# Mutations at the interface of a minibinder and a PadR family regulator

The target is a PadR family transcriptional regulator from Chloroflexota, possibly a single domain of the protein. Its site combines a helical surface, rich in tyrosine and polar side chains, with strands bearing a tryptophan, a proline and several arginines. The starting design, a 70-residue minibinder, meets this site with helices 2 and 3. All structures and outcomes here come from prediction, not measurement, and real binding may differ.

Target sequence: MKTQTVTEQIENLSQELRRGVLPLAVLSMLGANKYGYALINDLEECGIKIDQGTLYPMLRRLEDKGLLQSSWVLEGARPRRYYQTSEEGREVLALLSTEFRSLNQLIENLLAEKPAK

Starting binder: SPRDEAIDRAAERAVEYLTRFMSPEEIMEIIEMALDKLEEKMGKDSPIYKIIYEFLTRVLIKVIEKEASQ

Here is the predicted structure of the unmutated complex.
């Protein structure tokens, strides 16, 4: 069947909406030092589904821009890569938060409009 | 030990092969994903599971070391 149910449409559109805030969420959550799989779990608990194949390239891009830093830590015999938001990243996070509040206000205004008669 | 040496040689071969098709960053990401899945499912008593875990860990270490030397 090619037609999705309303429930499936809401789930898909909701995930798209939530992924739009993914850089903000990542920079915020990485205020504490975390490895990638822990971050995926934390994002899912907050309602953002993301796989490693999408997240890891984003983490790499943010690190390349200087907004994240990372280091390898040995946990037993296994190395594990931990990420943390840098000082510049915290500054960008503050600015992104302001942009998000402005966007939220725009959307709220749109939703409050009544149909023209 | 002969087992550890065999795992190490296999890891060296894997790194040589994978780097022809993938960047070091891509290899590290995929190995981390594989290790996360193994840890989630891993019974510590399985010899085959343990060997795979040791192999992937050795591959990861070798790729990290290779990238650090640049």
């Amino acid at each position: 069947m090619k037609t999705q149910t309303v429930t499936e449409q809401i789930e898909n559109l909701s995930q798209e909406l939530r992924r739009g805030v993914l850089p903000l969420a990542v920079l915020s959550m990485l205020g504490a030092n975390k490895y990638g799989y822990a971050l995926i779990n934390d994002l899912e608990e907050c309602g953002i589904k993301i796989d490693q194949g999408t997240l890891y390239p984003m983490l790499r891009r943010l690190e390349d821009k200087g907004l994240l830093q990372s280091s390898w830590v040995l946990e037993g015999a296994r190395p594990r890569r931990y990420y943390q938001t840098s000082e510049e990243g915290r500054e960008v996070l503050a600015l992104l938060s302001t942009e998000f509040r402005s966007l939220n206000q725009l959307i709220e205004n749109l939703l409050a409009e009544k149909p023209a008669k | 030990s002969p087992r550890d040496e065999a795992i190490d040689r296999a890891a060296e071969r894997a790194v040589e092969y994978l780097t022809r098709f993938m960047s070091p960053e891509e290899i590290m990401e995929i190995i981390e994903m594989a290790l996360d899945k193994l840890e989630e499912k891993m019974g510590k008593d399985s010899p085959i599971y343990k060997i795979i875990y040791e192999f992937l860990t050795r591959v990861l270490i070798k790729v990290i070391e290779k990238e650090a030397s640049q």

## The ends of the helix 2 contact face

Round 1 tests E25R/D36N. Binder Glu25 lies against target Arg60 and pairs with Arg81, while binder Asp36 touches target Tyr37, hydrogen bonds to Gln52 and forms salt bridges with Arg78 and Arg80. The variant ranks better and becomes the current lead. Its Arg25 pairs with target Glu63, despite the like charge of Arg81 nearby. Its Asn36 hydrogen bonds to target Tyr35, Gln52, Tyr56 and Arg78, and the backbone of binder Met33 also bonds to Gln52. An amide both donates and accepts hydrogen bonds, which may suit this polar patch, but neither mutation is tested alone.

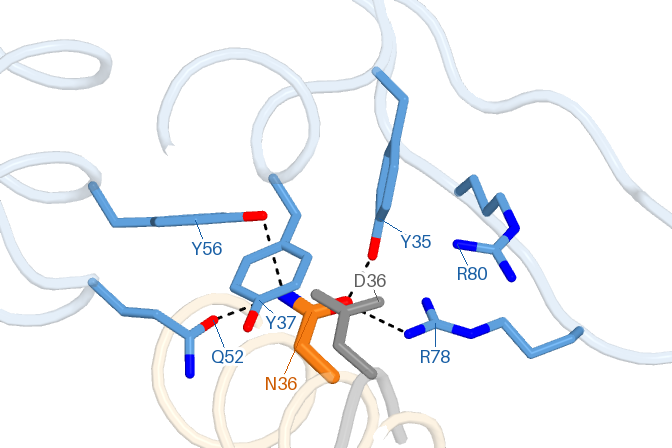
D36N, with the old side chain in gray, the new one in orange, and target residues including Tyr35, Gln52, Tyr56 and Arg78 in blue. Throughout, dashed lines are the polar contacts of just the one model drawn; some don't hold up in repeat predictions, and the text doesn't count them.

In round 2, R25W/T57Y replaces binder Arg25, the partner of target Glu63, and binder Thr57, which grazes target Ala77, Arg78 and Pro79. The pair ranks far worse, and no reliable complex is predicted. The rings may be too bulky, though there are no contacts to confirm it.

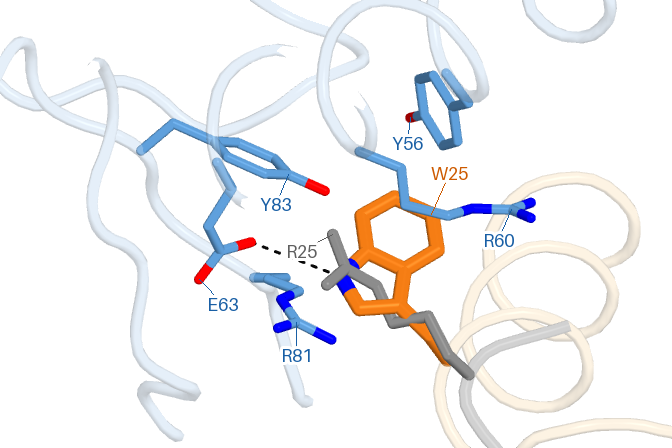
R25W near target Arg60, Glu63 and Arg81.

Round 3, N36D/E40A, alters the binder's Asn36, with its polar network, and Glu40, which hydrogen bonds to target Tyr37. It comes out behind in the prediction. Asp36 regains salt bridges to target Arg78 and Arg80 but not the bonds to Tyr35 and Tyr56, and Ala40 only brushes Tyr37. The network may be worth more than the charge pairing, although the alanine could also be responsible.

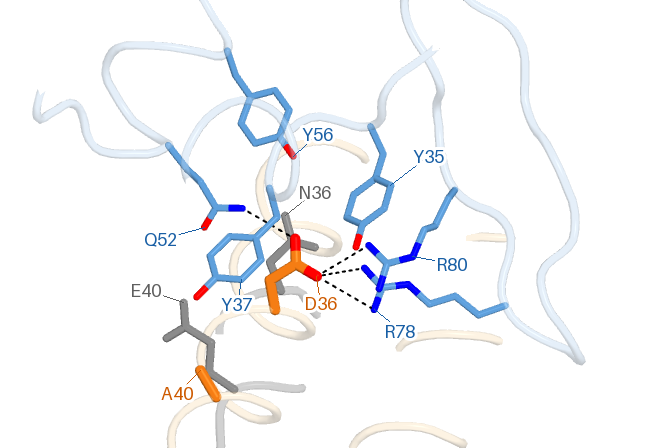
N36D/E40A with target Tyr37, Gln52, Tyr56, Arg78 and Arg80.

## Along the target's strands

Round 4 introduces E32W/I64F. Binder Glu32 contacts target Tyr56 and Trp72 and hydrogen bonds to the Arg81 backbone; binder Ile64 rests on target Trp72 and Pro79. The change is predicted to be strongly deleterious, leaving no dependable binding mode. Crowding and loss of the backbone bond are both plausible causes.

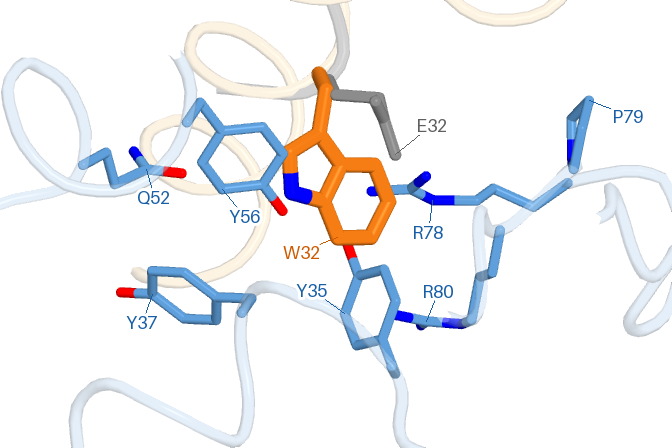
E32W, overlaid on the earlier design's pose, with target Tyr56, Arg78, Pro79 and Arg80.

Binder Leu35 lies along target Arg78, and binder Ile61 touches target Pro79. Round 5 mutates them with L35W/I61V and ranks far worse. Trp35 reaches target Arg78 and Pro79, but Val61 makes no stable contact, and binder Ile64 leaves Trp72 and Pro79. The indole may wedge helix 3 away from the strands.

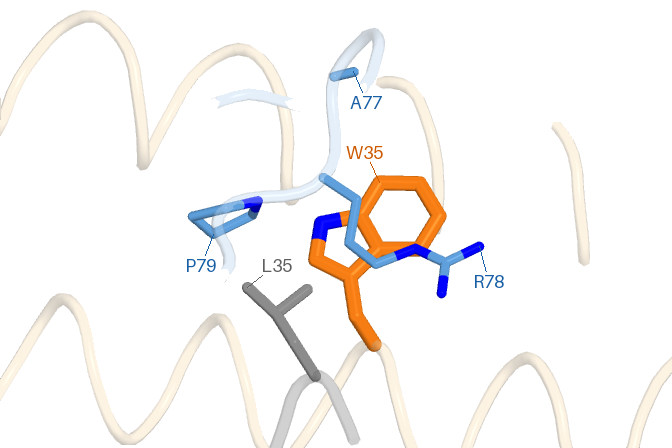
L35W beside target Ala77, Arg78 and Pro79.

Round 6 tries E29N/E39W. Binder Glu29 touches target Tyr56 and pairs with Arg60, and binder Glu39 pairs with target Arg78 and Arg80. This is expected to reduce affinity sharply. Asn29 hydrogen bonds to target Arg60 and Arg81, and Trp39 leans on Arg78, while binder Glu32 trades its bond to the Arg81 backbone for side-chain contacts. Removing acids from such a basic surface probably costs more than the new contacts repay.

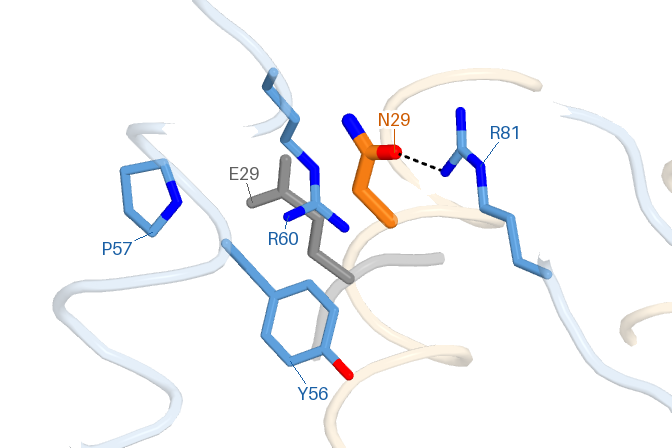
E29N with target Tyr56, Pro57, Arg60 and Arg81.

## The rim and the contacts of helix 3

Round 7, E26D/K37T, changes binder Glu26, which has no persistent target contact, and binder Lys37, which just reaches target Gln52. The variant comes out ahead in the prediction and is now the current lead. Asp26 forms a salt bridge with target Arg60, and Thr37 hydrogen bonds to Gln52. Shorter side chains may hold their polar groups in place more readily, though the contribution of each is unknown.

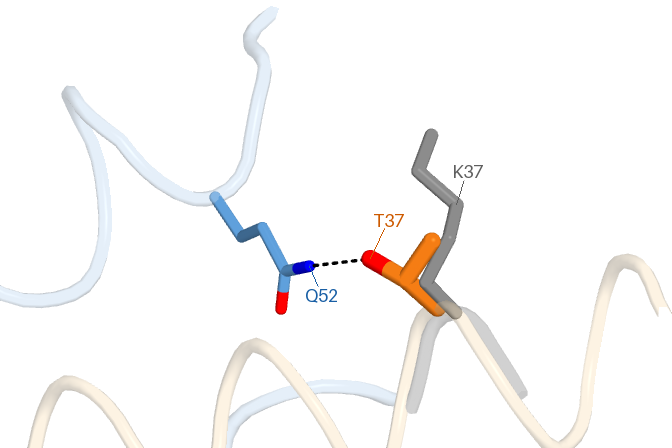
K37T next to target Gln52.

In round 8, L35Q/L60R exchanges the binder leucines that contact target Arg78 (Leu35) and Trp72 and Pro79 (Leu60). It is expected to hurt greatly, and the model finds no convincing placement. Polar groups probably fit this nonpolar packing poorly, and the new arginine adds positive charge near an already basic surface.

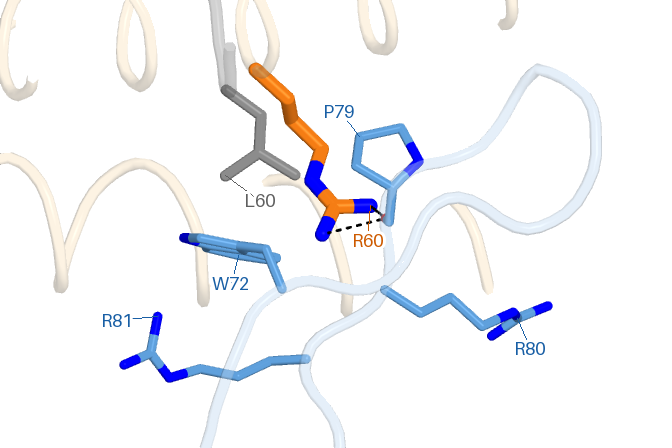
L60R with target Trp72, Pro79, Arg80 and Arg81.

Round 9 tests L35Q/N36Q, at the binder's Leu35 contact with target Arg78 and the adjacent Asn36 network. The design ranks far worse. Gln35 loses steady contact, and Gln36 touches target Tyr37 without any hydrogen bond to the target. An extra methylene apparently misplaces the amide, although losing the leucine may matter as much.

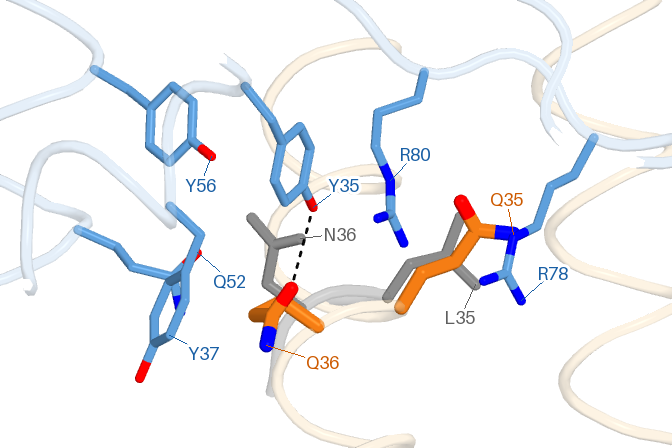
L35Q/N36Q among target Tyr35, Tyr37, Gln52, Tyr56 and Arg78.

Round 10 makes the single mutation T57S, where binder Thr57 sits against target Arg78. It is predicted to be neutral, and the current lead stays. Ser57 keeps the contact, so the methyl group seems dispensable. Binder Arg25 also loses its salt bridge to target Glu63 with no evident net cost.

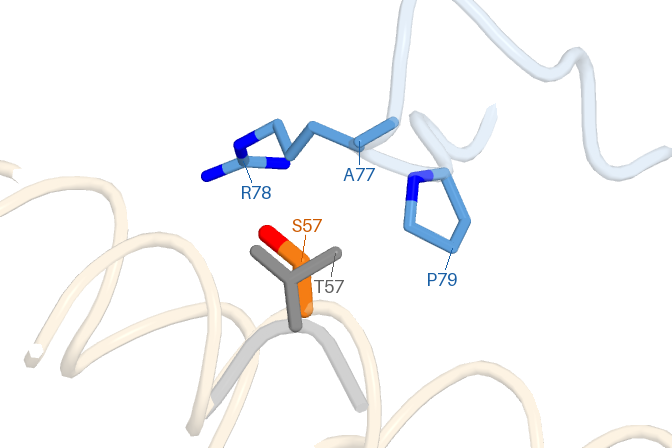
T57S beside target Ala77, Arg78 and Pro79.

## Around target Trp72 and Tyr56

Round 11, M28V/L35Y, replaces binder Met28, on target Trp72, and binder Leu35, on target Arg78. The pair is predicted to be deleterious. Both new side chains keep those partners, but binder Glu32 leaves Trp72 and pairs with Arg78, while Met33 and Asn36 lose their bonds to target Gln52 and Tyr35, respectively. The altered shapes may shift helix 2.

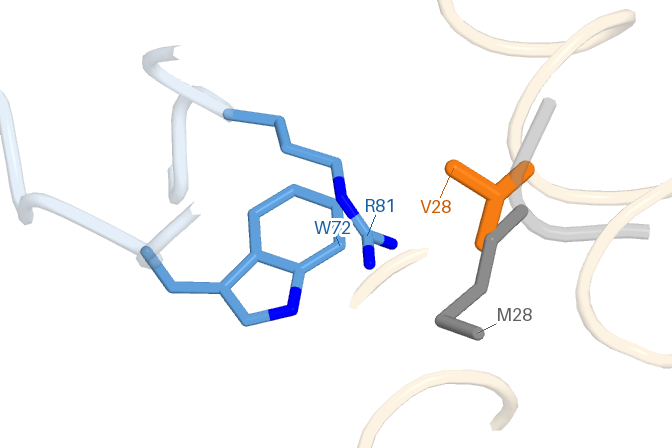
M28V with target Trp72 and Arg81.

In round 12, D26E/L60M lengthens binder Asp26, paired with target Arg60, and swaps binder Leu60, which covers target Trp72 and Pro79. It ranks worse. Glu26 hardly reaches the arginine, and Met60 retains only Pro79. Either loss could account for the result.

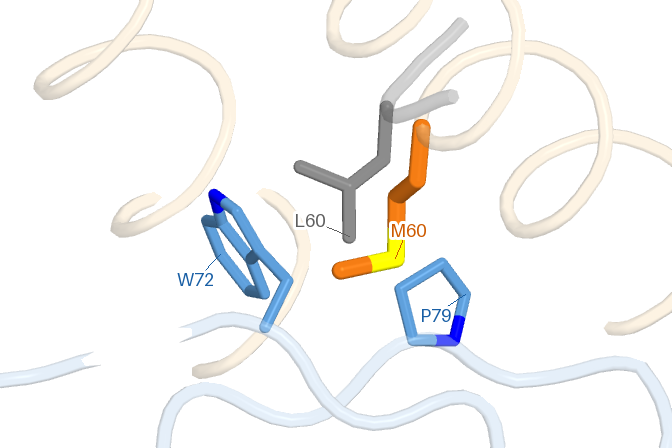
L60M beside target Trp72 and Pro79.

Round 13 applies E29A/N36R to binder Glu29, which contacts target Tyr56 and Arg60, and to the hydrogen-bonding Asn36. It comes out far behind in the prediction. Ala29 makes no lasting contact. Arg36 lies among the target's tyrosines and bonds to Gln52 and Tyr56 but not Arg78, while binder Met33 loses Tyr56. The added bulk and more positive charge probably both count against it.

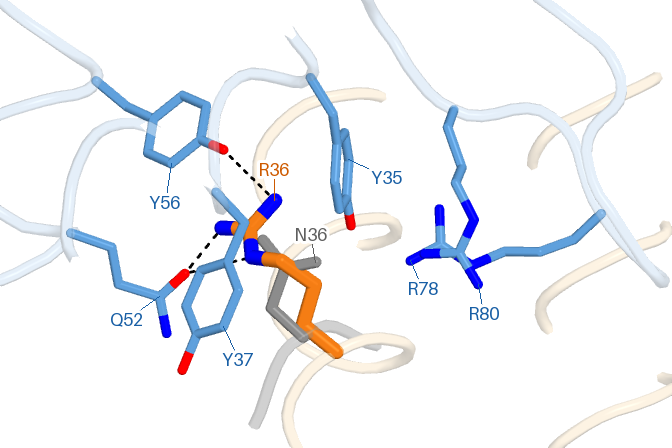
N36R with target Tyr35, Tyr37, Gln52, Tyr56 and Arg78.

Round 14, L35N/N36R, again alters binder Leu35, on target Arg78, and the Asn36 network. It is expected to hurt severely, and no trustworthy complex emerges. The result agrees with the earlier replacements of these residues but cannot separate their effects.

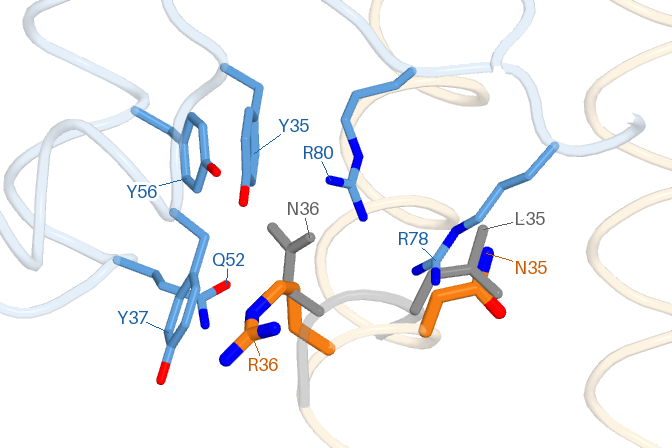
L35N/N36R near target Tyr37, Gln52, Arg78 and Arg80.

Binder Met33 nestles against target Gln52 and Tyr56, with its backbone bonded to Gln52. Round 15 tests M33W alone, and it is expected to reduce affinity. Trp33 only rests against Gln52, and neither it nor binder Glu29 holds Tyr56. A flexible chain seems to fit this space better than a rigid ring.

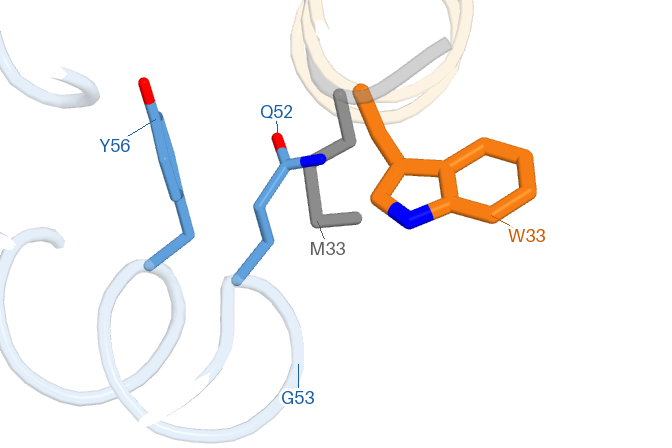
M33W with target Gln52, Gly53 and Tyr56.

Round 16 tests M28Q, at the binder methionine lying on target Trp72. The mutation is expected to enhance affinity and is carried into the current lead. Gln28 preserves that packing and adds a hydrogen bond to target Arg81, probably because it combines a similar length with a polar tip. Binder Asn36 loses its bond to target Tyr35, which therefore appears nonessential.

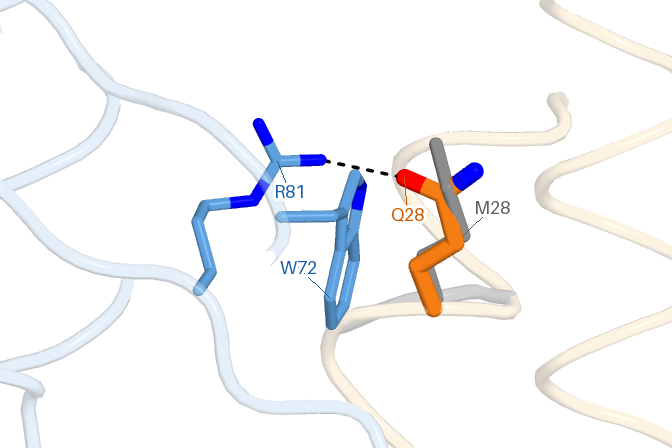
M28Q with target Trp72 and Arg81.

## Beside target Tyr37

In round 17, E40D shortens binder Glu40, which hydrogen bonds to target Tyr37. The ranking is essentially unchanged, and the mutation is not kept. Asp40 maintains the bond and also lies against the tyrosine, suggesting that either acid serves.

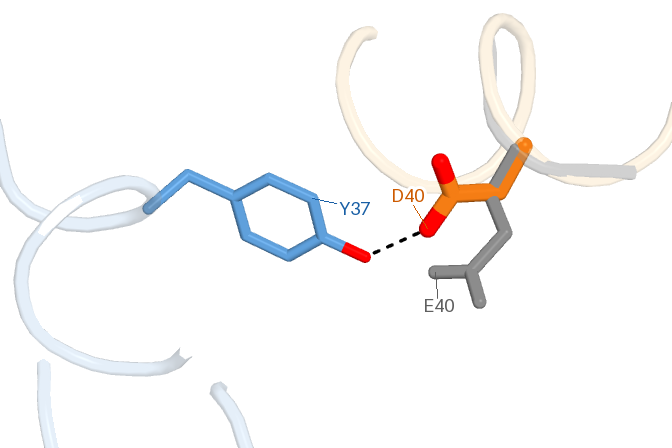
E40D next to target Tyr37.

## What the target wants from a binder

The best design carries E25R/E26D/M28Q/D36N/K37T. It ranks far better than the start, and its interface is predicted with confidence.

Final binder: SPRDEAIDRAAERAVEYLTRFMSPRDIQEIIEMALNTLEEKMGKDSPIYKIIYEFLTRVLIKVIEKEASQ

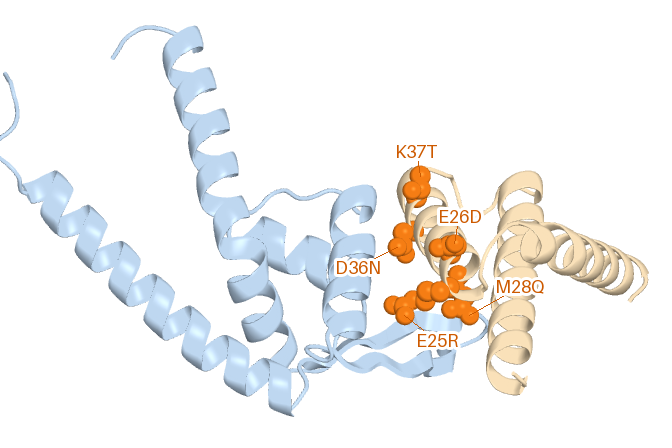
The final complex, with the target in pale blue, the binder in pale orange and side chains that differ from the start as orange spheres.

The predictions favor closely fitted polar residues along binder helix 2: Asn36 among target Gln52, Tyr56 and Arg78, Thr37 at Gln52, and Gln28 spanning Trp72 and Arg81. They also favor acids at binder positions 26 (aspartate, for target Arg60), 29 (by Tyr56), 32 (for the Arg81 backbone) and 39 (for Arg78 and Arg80). Binder Arg25 is accommodated near target Glu63, position 40 takes either acid, and position 57 takes threonine or serine.

Nonpolar packing is best left to binder Met33 on target Tyr56, Leu35 on Arg78, and Leu60, Ile61 and Ile64 over the Trp72 and Pro79 patch. The predictions argue against new aromatic rings, polar residues at binder positions 35 and 60, longer side chains at 36, and removing acids that face the target's arginines. Most of these preferences come from paired mutations, so they are less certain for individual positions than the results for M28Q, M33W, E40D and T57S.